# Substitutions in a minibinder against a Streptomyces DUF6415 protein

The target was a DUF6415 family natural product biosynthesis protein from Streptomyces.

Target sequence: MIPQTSYERSPLPRTEILDTARRALDGDALSADEARELVRLLRVHVGLLVPRVEELARSLPAGEQGRCLALASVEEAQRKLRAGPTAGIGPERRVQQLARMCRALVFHEEELRRARTRTLST

Starting minibinder sequence: MLYEEAAEQLLSSRTSRRALVEFAVVFYDSDTRPEELLEDIVERHGSPKARAFKRAYEKYAEREDEGEDEDEAEEELEEEYEEELEEEA

This is the structural model for those sequences.
Amino acid sequence: MIPQTSYERSPLPRTEILDTARRALDGDALSADEARELVRLLRVHVGLLVPRVEELARSLPAGEQGRCLALASVEEAQRKLRAGPTAGIGPERRVQQLARMCRALVFHEEELRRARTRTLST
Amino acid sequence: MLYEEAAEQLLSSRTSRRALVEFAVVFYDSDTRPEELLEDIVERHGSPKARAFKRAYEKYAEREDEGEDEDEAEEELEEEYEEELEEEA
């Protein structure tokens, strides 16, 4: 029995994603274990953000400001998720990479939402 | 074609400095061709936005190697994040 699947279907708030990213980037005293756990959590957050941003971008007309930027960022984020642990990069560096990716994807989501609101008003 | 359009939008006057930074962050240290294309476009155009993008990109590259002075980067990102505080509906 796995009731958590229905709980995970709720959209994750961007404030929670940003809070996790801030903690990851502010973590001067991260142990290797803490870094590995944050890598796992941040990978989940990136994976949830990717389809949200892509769907928003596809809902906008081609040529809309920011649409191409968001889609390019989504494609690169997916490549980095698929690459897994990069050889030669420790978990602390991976944490910073993923945390910054989360902030970028949230930025794209917010920009696209504002663009959609403007399109509806005009 | 997607990455070429993205590079052209980055140089558009409508693209904010925050967008330049966040885009550079995603493509930093990438093996993909869009990073090379963006650098070539940045160098050839010479615009203030292209110079800001190049500076942001190089700053993140330096920080990954040295791992120092995160306060400055955080301050810059927080200032740009505050510009977006009108977001909530």

All the structures and binding effects here were predicted by computer, and none was measured.

1. Under L2→V and A19→I, predicted binding to the target was much worse. In the starting design, L2 in the binder's first helix lay against target C68, L71 and A72, while A19 in its second helix met target F107. The mutant could not be placed reliably on the target, so we could not tell which substitution did the harm. The starting design remained the current lead.

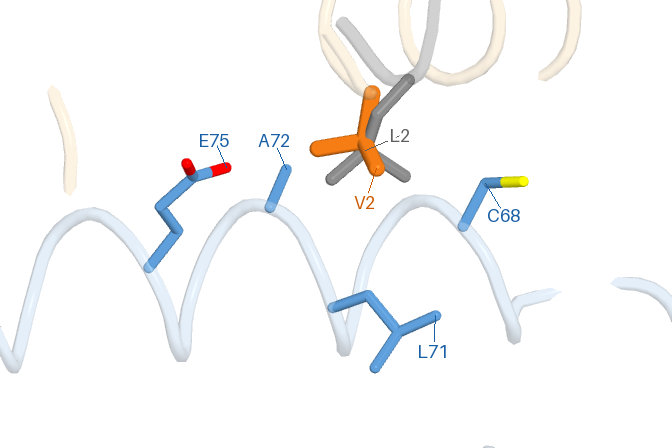
L2→V beside target C68, L71, A72 and E75, with the old side chain gray, the new one orange and target residues blue. Only one of the repeated predictions is pictured each time, with dashes for its possible hydrogen bonds; the text follows the consensus of the predictions, so the two can differ.

2. Where L10→W, R14→S and E87→Y were made, the computed affinity slipped. Binder L10 had rested on target L69, and the loop residue R14 on target Q65, while E87 in the fifth helix had no lasting partner. Tryptophan may have crowded L69, but without a dependable model of the complex that was only a guess.

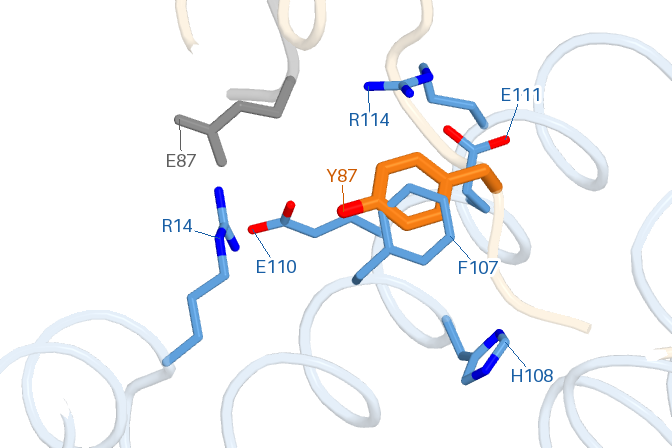
E87→Y, with the mutant laid onto the earlier design's pose, near target F107, E110, E111 and R114.

3. The Q9→H, F23→Y and E64→Y mutant was dropped, as it was predicted to bind worse. Binder Q9 had hydrogen-bonded to the target backbone at E64 and G66, and binder F23 had touched target L69 and A72. The binder's own E64, in the fourth helix, had formed salt bridges with target R93 and R100. Tyrosine could not supply that charge, a plausible cost, although the mutant's placement was uncertain.

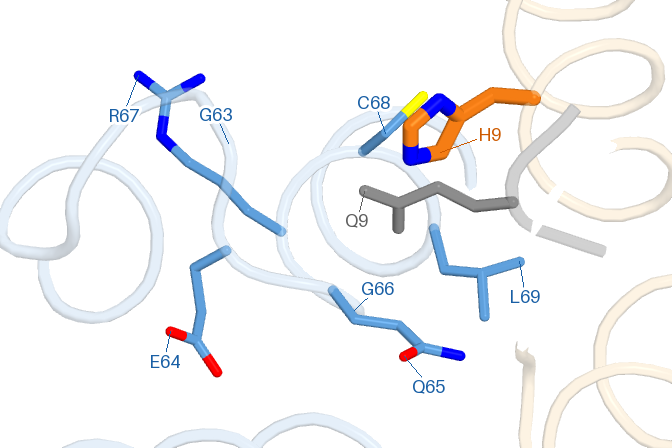
Q9→H beside the target stretch from G63 to L69.

4. Under V25→Y and F27→E, modelled binding was far weaker. In the binder's second helix, V25 had leaned on target R100, and F27 on target A72 and E76. No trustworthy bound structure emerged, but a glutamate in place of that ring might have both removed nonpolar surface and repelled target E76.

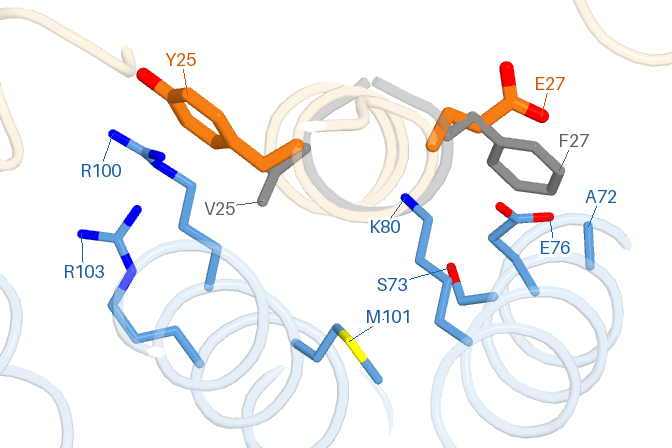
F27→E and V25→Y among target A72, E76, K80 and R100.

5. With F23→W and E88→T, predicted affinity was preserved. Binder W23 met target L69 and A72 just as phenylalanine had, and position 88 made no persistent contact in either form. There seemed to be room for a larger ring but no reward for it, and neither substitution was carried forward.

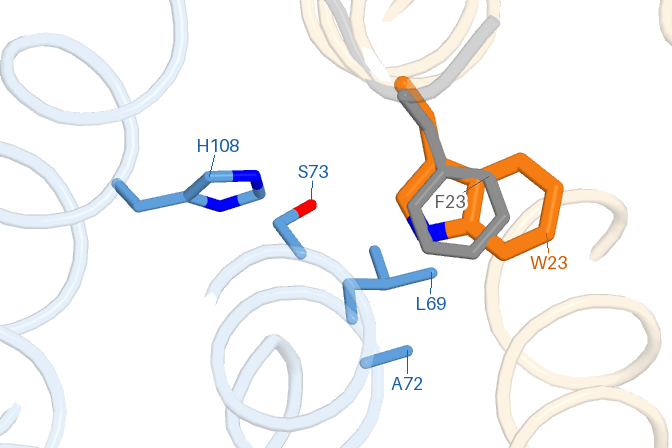
F23→W near target L69, A72, S73 and H108.

6. The L2→R, V26→N and D29→M mutant was set aside, with much poorer computed binding. Binder V26 had sat against target S73 and E76, with a backbone hydrogen bond to K80. Binder L2 had covered the patch around target L71, and D29 had only grazed target R93. Burying a polar asparagine could have been costly, but the complex was too uncertain to show this.

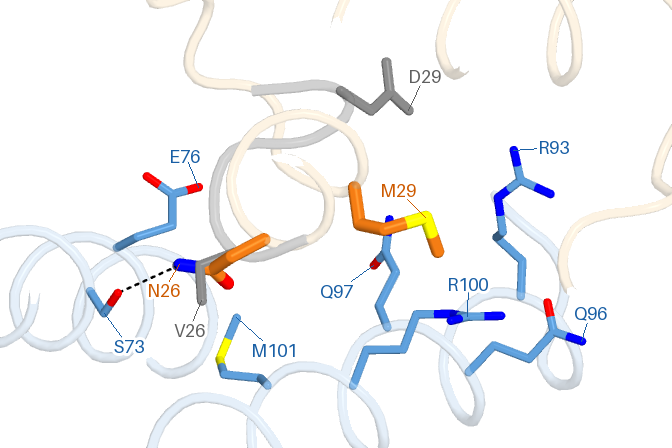
V26→N and D29→M near target S73, E76, R93, Q97 and R100.

7. Under E22→W and E86→Q, binding was predicted to be worse. Binder E22 had lain against target A104 and F107, whereas E86, near the chain's end, only brushed target R114. Tryptophan may have been too bulky for the space beside A104, though there was no reliable pose to check.

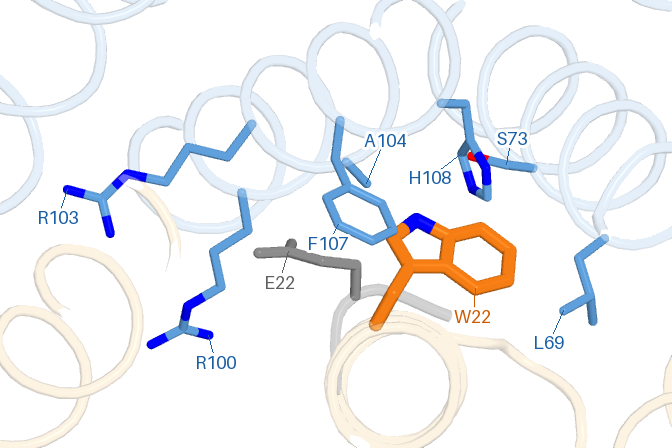
E22→W among target L69, R103, A104 and F107.

8. Where E5→D, S16→G and F23→L were made, modelled affinity fell. Each shortened a binder side chain: E5 on target C68, S16 at the fringe of target F107, and F23 on target L69 and A72. Glycine might also have loosened the loop before the second helix. The mutant found no well-defined position, leaving the cause open.

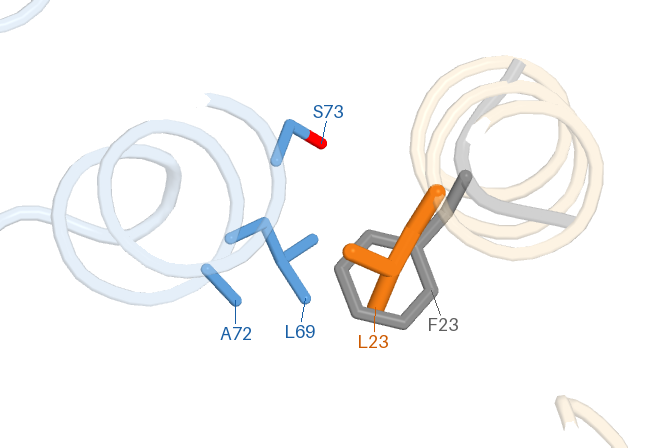
F23→L beside target L69, A72 and S73.

9. The E22→V and V26→L mutant was a keeper, predicted to bind far better. The two sites lay a turn apart on the binder's second helix. V22 kept target A104 and F107 and added L69. L26 kept target S73 and E76 and added A72, giving up the backbone hydrogen bond to K80. The whole binder shifted: its L2 traded target C68 for E75, its Y3 and S13 gained hydrogen bonds to target E76 and Q65 respectively, and its Q9 let go of target G66 and L69. Removing a charge from a greasy patch and lengthening the neighbouring hydrophobe probably improved the fit, though neither change was tested alone. This became the current lead.

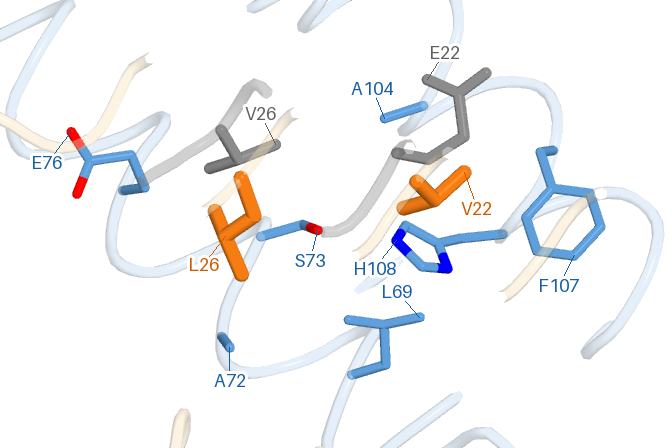
V26→L and E22→V facing target L69, A72, S73, E76, A104 and F107.

10. Under M1→S and A19→E, computed binding improved. Binder position 1 had no stable contact before or after. At position 19, alanine had reached only target F107, whereas glutamate also lay along target L69 and Q65 and hydrogen-bonded to Q65. Its stem apparently suited the nonpolar surface while its tip found a polar partner. Binder D31 also gained a salt bridge to target R94. Both substitutions entered the current lead.

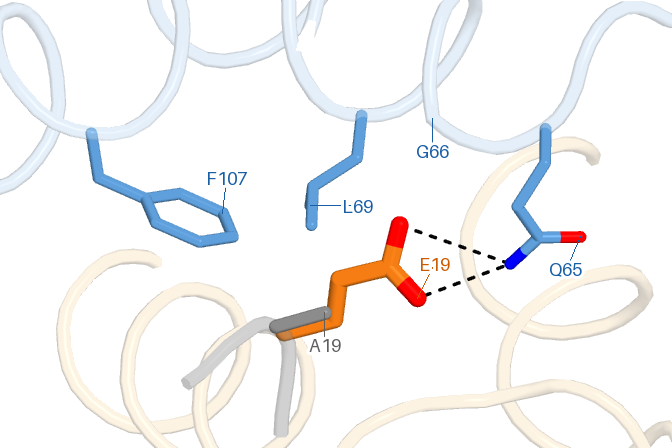
A19→E beside target Q65, G66, L69 and F107.

11. Where L2→V, Y3→Q and E19→D were made, predicted affinity dropped sharply. Binder V2 retained leucine's contacts, but Q3 lost the hydrogen bond to target E76, and D19 stayed on target L69 and F107 without reaching Q65. Binder D31 also parted from target E76 and R94. Shorter reach at positions 3 and 19 was a likely explanation, with the share of each unknown.

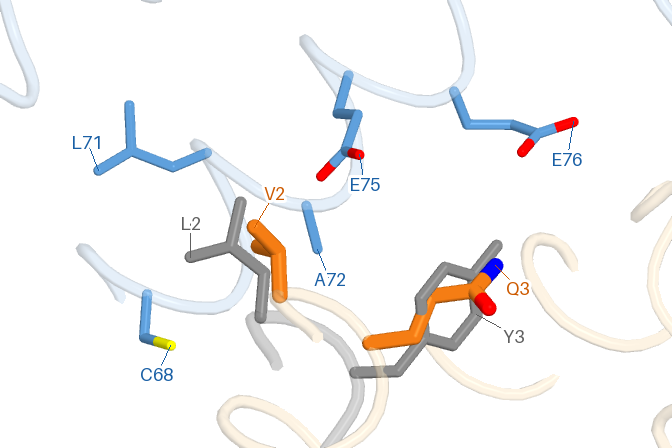
L2→V and Y3→Q near target L71, A72, E75 and E76.

12. The Y3→R and Y28→W mutant was discarded, as it was expected to bind far worse. Binder Y3 had hydrogen-bonded to target E76, and Y28 had rested against target R100. Arginine might have paired with E76, but target R79 was nearby to repel it, and tryptophan might have fitted poorly beside R100. With no credible bound structure, both ideas stayed speculative.

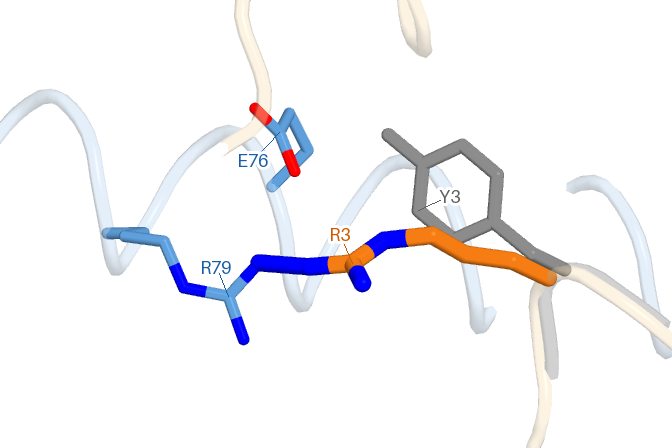
Y3→R beside target E76 and R79.

13. Under L2→R and E4→R, modelled binding was essentially unaffected. Binder R2 still lay across target L71, A72 and E75 and added a salt bridge to E75, while R4 found no regular partner. Binder D31 lost its backbone hydrogen bond to target E76 and its salt bridge to R94. Arginine's long stem seemed able to stand in for leucine, but the current lead was retained.

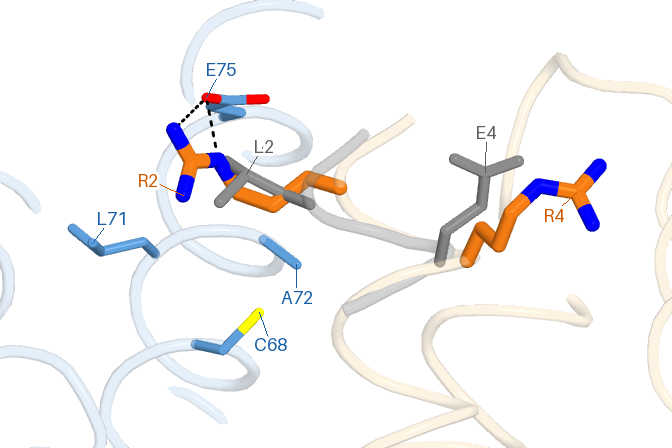
L2→R and E4→R with target C68, L71, A72 and E75.

14. With R14→Q and E70→N, computed affinity held steady. Binder position 14 gave up only a glancing touch on target Q65. In the fifth helix, N70 stayed against target L25 and R100, replacing the salt bridge to R100 with a hydrogen bond. A neutral polar group appeared sufficient there, though neither substitution was adopted.

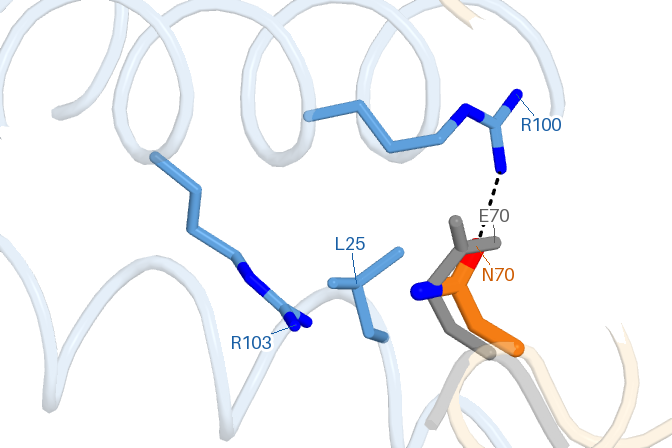
E70→N near target L25, R100 and R103.

15. The R14→H, F23→Y and L26→M mutant was dropped for weaker predicted binding. Binder H14 still skimmed target Q65, and Y23 still met target L69. M26, however, left target A72 and S73 for M101 and A104, keeping E76. Binder V22 lost target L69, and binder D31 lost bonds to target E76 and K80. Methionine may have unsettled the central packing, although Y23 had also appeared in the weaker mutant 3.

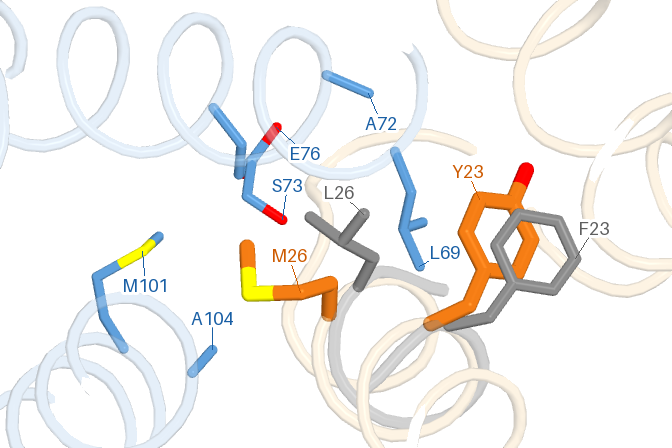
L26→M and F23→Y among target L69, A72, S73, E76, M101 and A104.

16. Under E5→R and Y28→L, computed binding was much worse. Binder E5 had sat against target C68 and Y28 against target R100, and both contacts became marginal. Binder D31 also drew away from target E76 and R94. A flat aromatic ring can cover an arginine in a way leucine cannot, which may explain part of the loss.

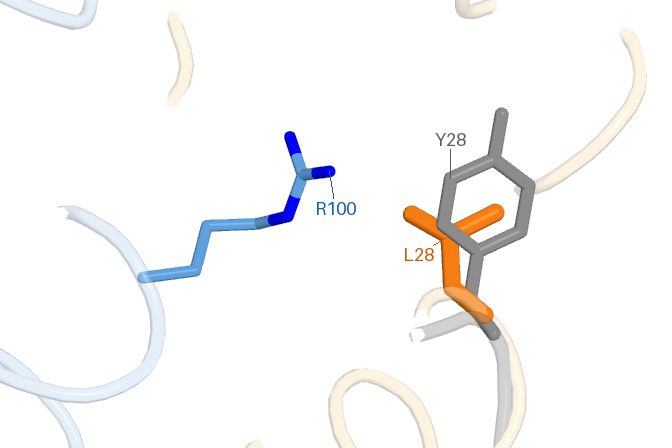
Y28→L beside target R100.

17. Where T15→A, F23→L and E78→A were made, predicted affinity climbed. Binder L23 kept the contact with target L69, A15 lost a faint one with target Q65, and position 78 remained without a steady partner. Elsewhere, binder Y3 settled against target E76, while binder D31 exchanged salt bridges with target K80 and R94 for one with R79 and lost its backbone bond to E76. These contacts did not clearly explain the gain. F23→L had been part of the weaker mutant 8, so its companions or the altered background probably mattered. All three substitutions joined the current lead.

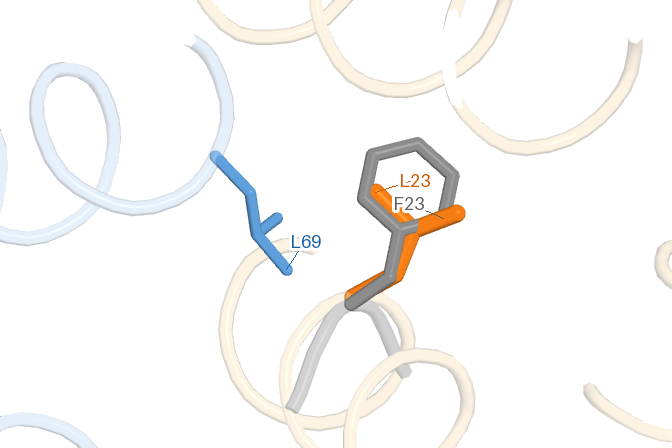
F23→L beside target L69.

18. The Y3→H and V25→T mutant brought no real gain or loss in modelled binding. Binder H3 still touched and hydrogen-bonded to target E76, though it lost tyrosine's bond to R79, and T25 stayed on target R100. Binder D31 switched from target R79 to K80, and binder L26 lost target S73. Set beside the glutamine of mutant 11, this suggested that a ring able to bond to E76 was what counted. The current lead stood.

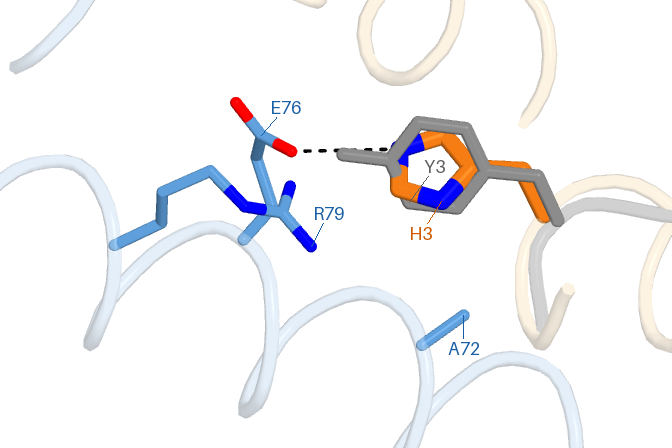
Y3→H near target A72, E76 and R79.

19. Under S12→A and V25→T, predicted binding was about the same. Binder position 12 made no sustained contact either way, and threonine, close to valine in shape, again met target R100. Binder S13 gained a hydrogen bond to target Q65 as binder L26 lost touch with target S73. Neither substitution was kept.

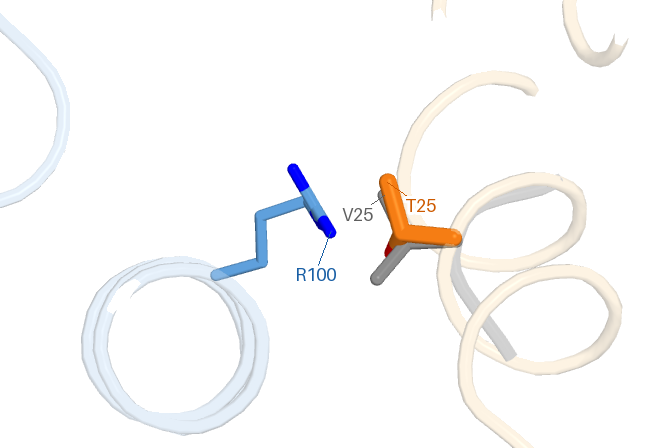
V25→T beside target R100.

The best design overall was mutant 17, which carried T15→A, A19→E, E22→V, F23→L and V26→L, along with M1→S and E78→A. It was predicted to bind far better than the starting design, and its interface was modelled with confidence.

Final sequence: SLYEEAAEQLLSSRASRRELVVLAVLFYDSDTRPEELLEDIVERHGSPKARAFKRAYEKYAEREDEGEDEDEAEEELAEEYEEELEEEA

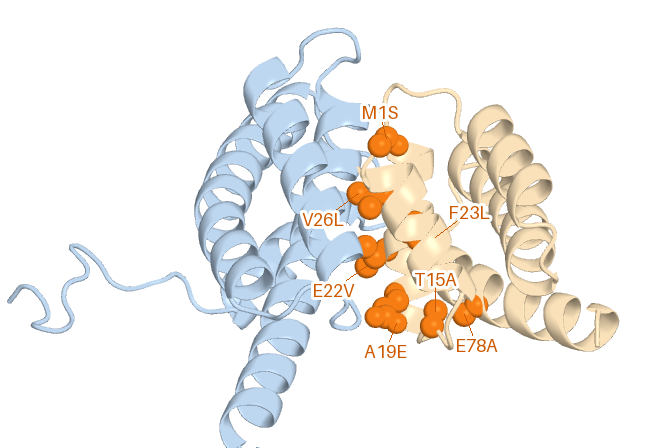
The final complex, with the target pale blue, the binder pale orange and the side chains that differ from the start as orange spheres.

So what did this target want from a binder? At the centre, the predictions favored aliphatic side chains on the second helix: valine at 22 against target L69, A104 and F107, and leucine at 26 against target A72, S73 and E76. Together they gave the largest predicted gain. Beside them, the favored designs had glutamate at 19, long enough to reach target Q65, and a hydrophobe at 23 on target L69, where size seemed less critical.

Around that centre, the predictions favored a hydrogen-bonding ring, tyrosine or histidine, at binder position 3 facing target E76, and leucine or arginine at 2. Target R100 was met by valine or threonine at 25 and tyrosine at 28. Acidic binder residues lined the target's basic edge, with D29, E64 and E70 pairing with R100, D71 and E74 with R103, and D31 with R79. Some of those salt bridges looked dispensable, since D31 changed partners readily and asparagine served at 70.

The predictions argued against bulk at binder position 22, asparagine or methionine at 26, isoleucine or aspartate at 19, glutamine or arginine at 3, tyrosine at 23, glutamate at 27, and leucine or tryptophan at 28. Each of those was tried alongside other substitutions, so each remained a caution inferred from a combined result.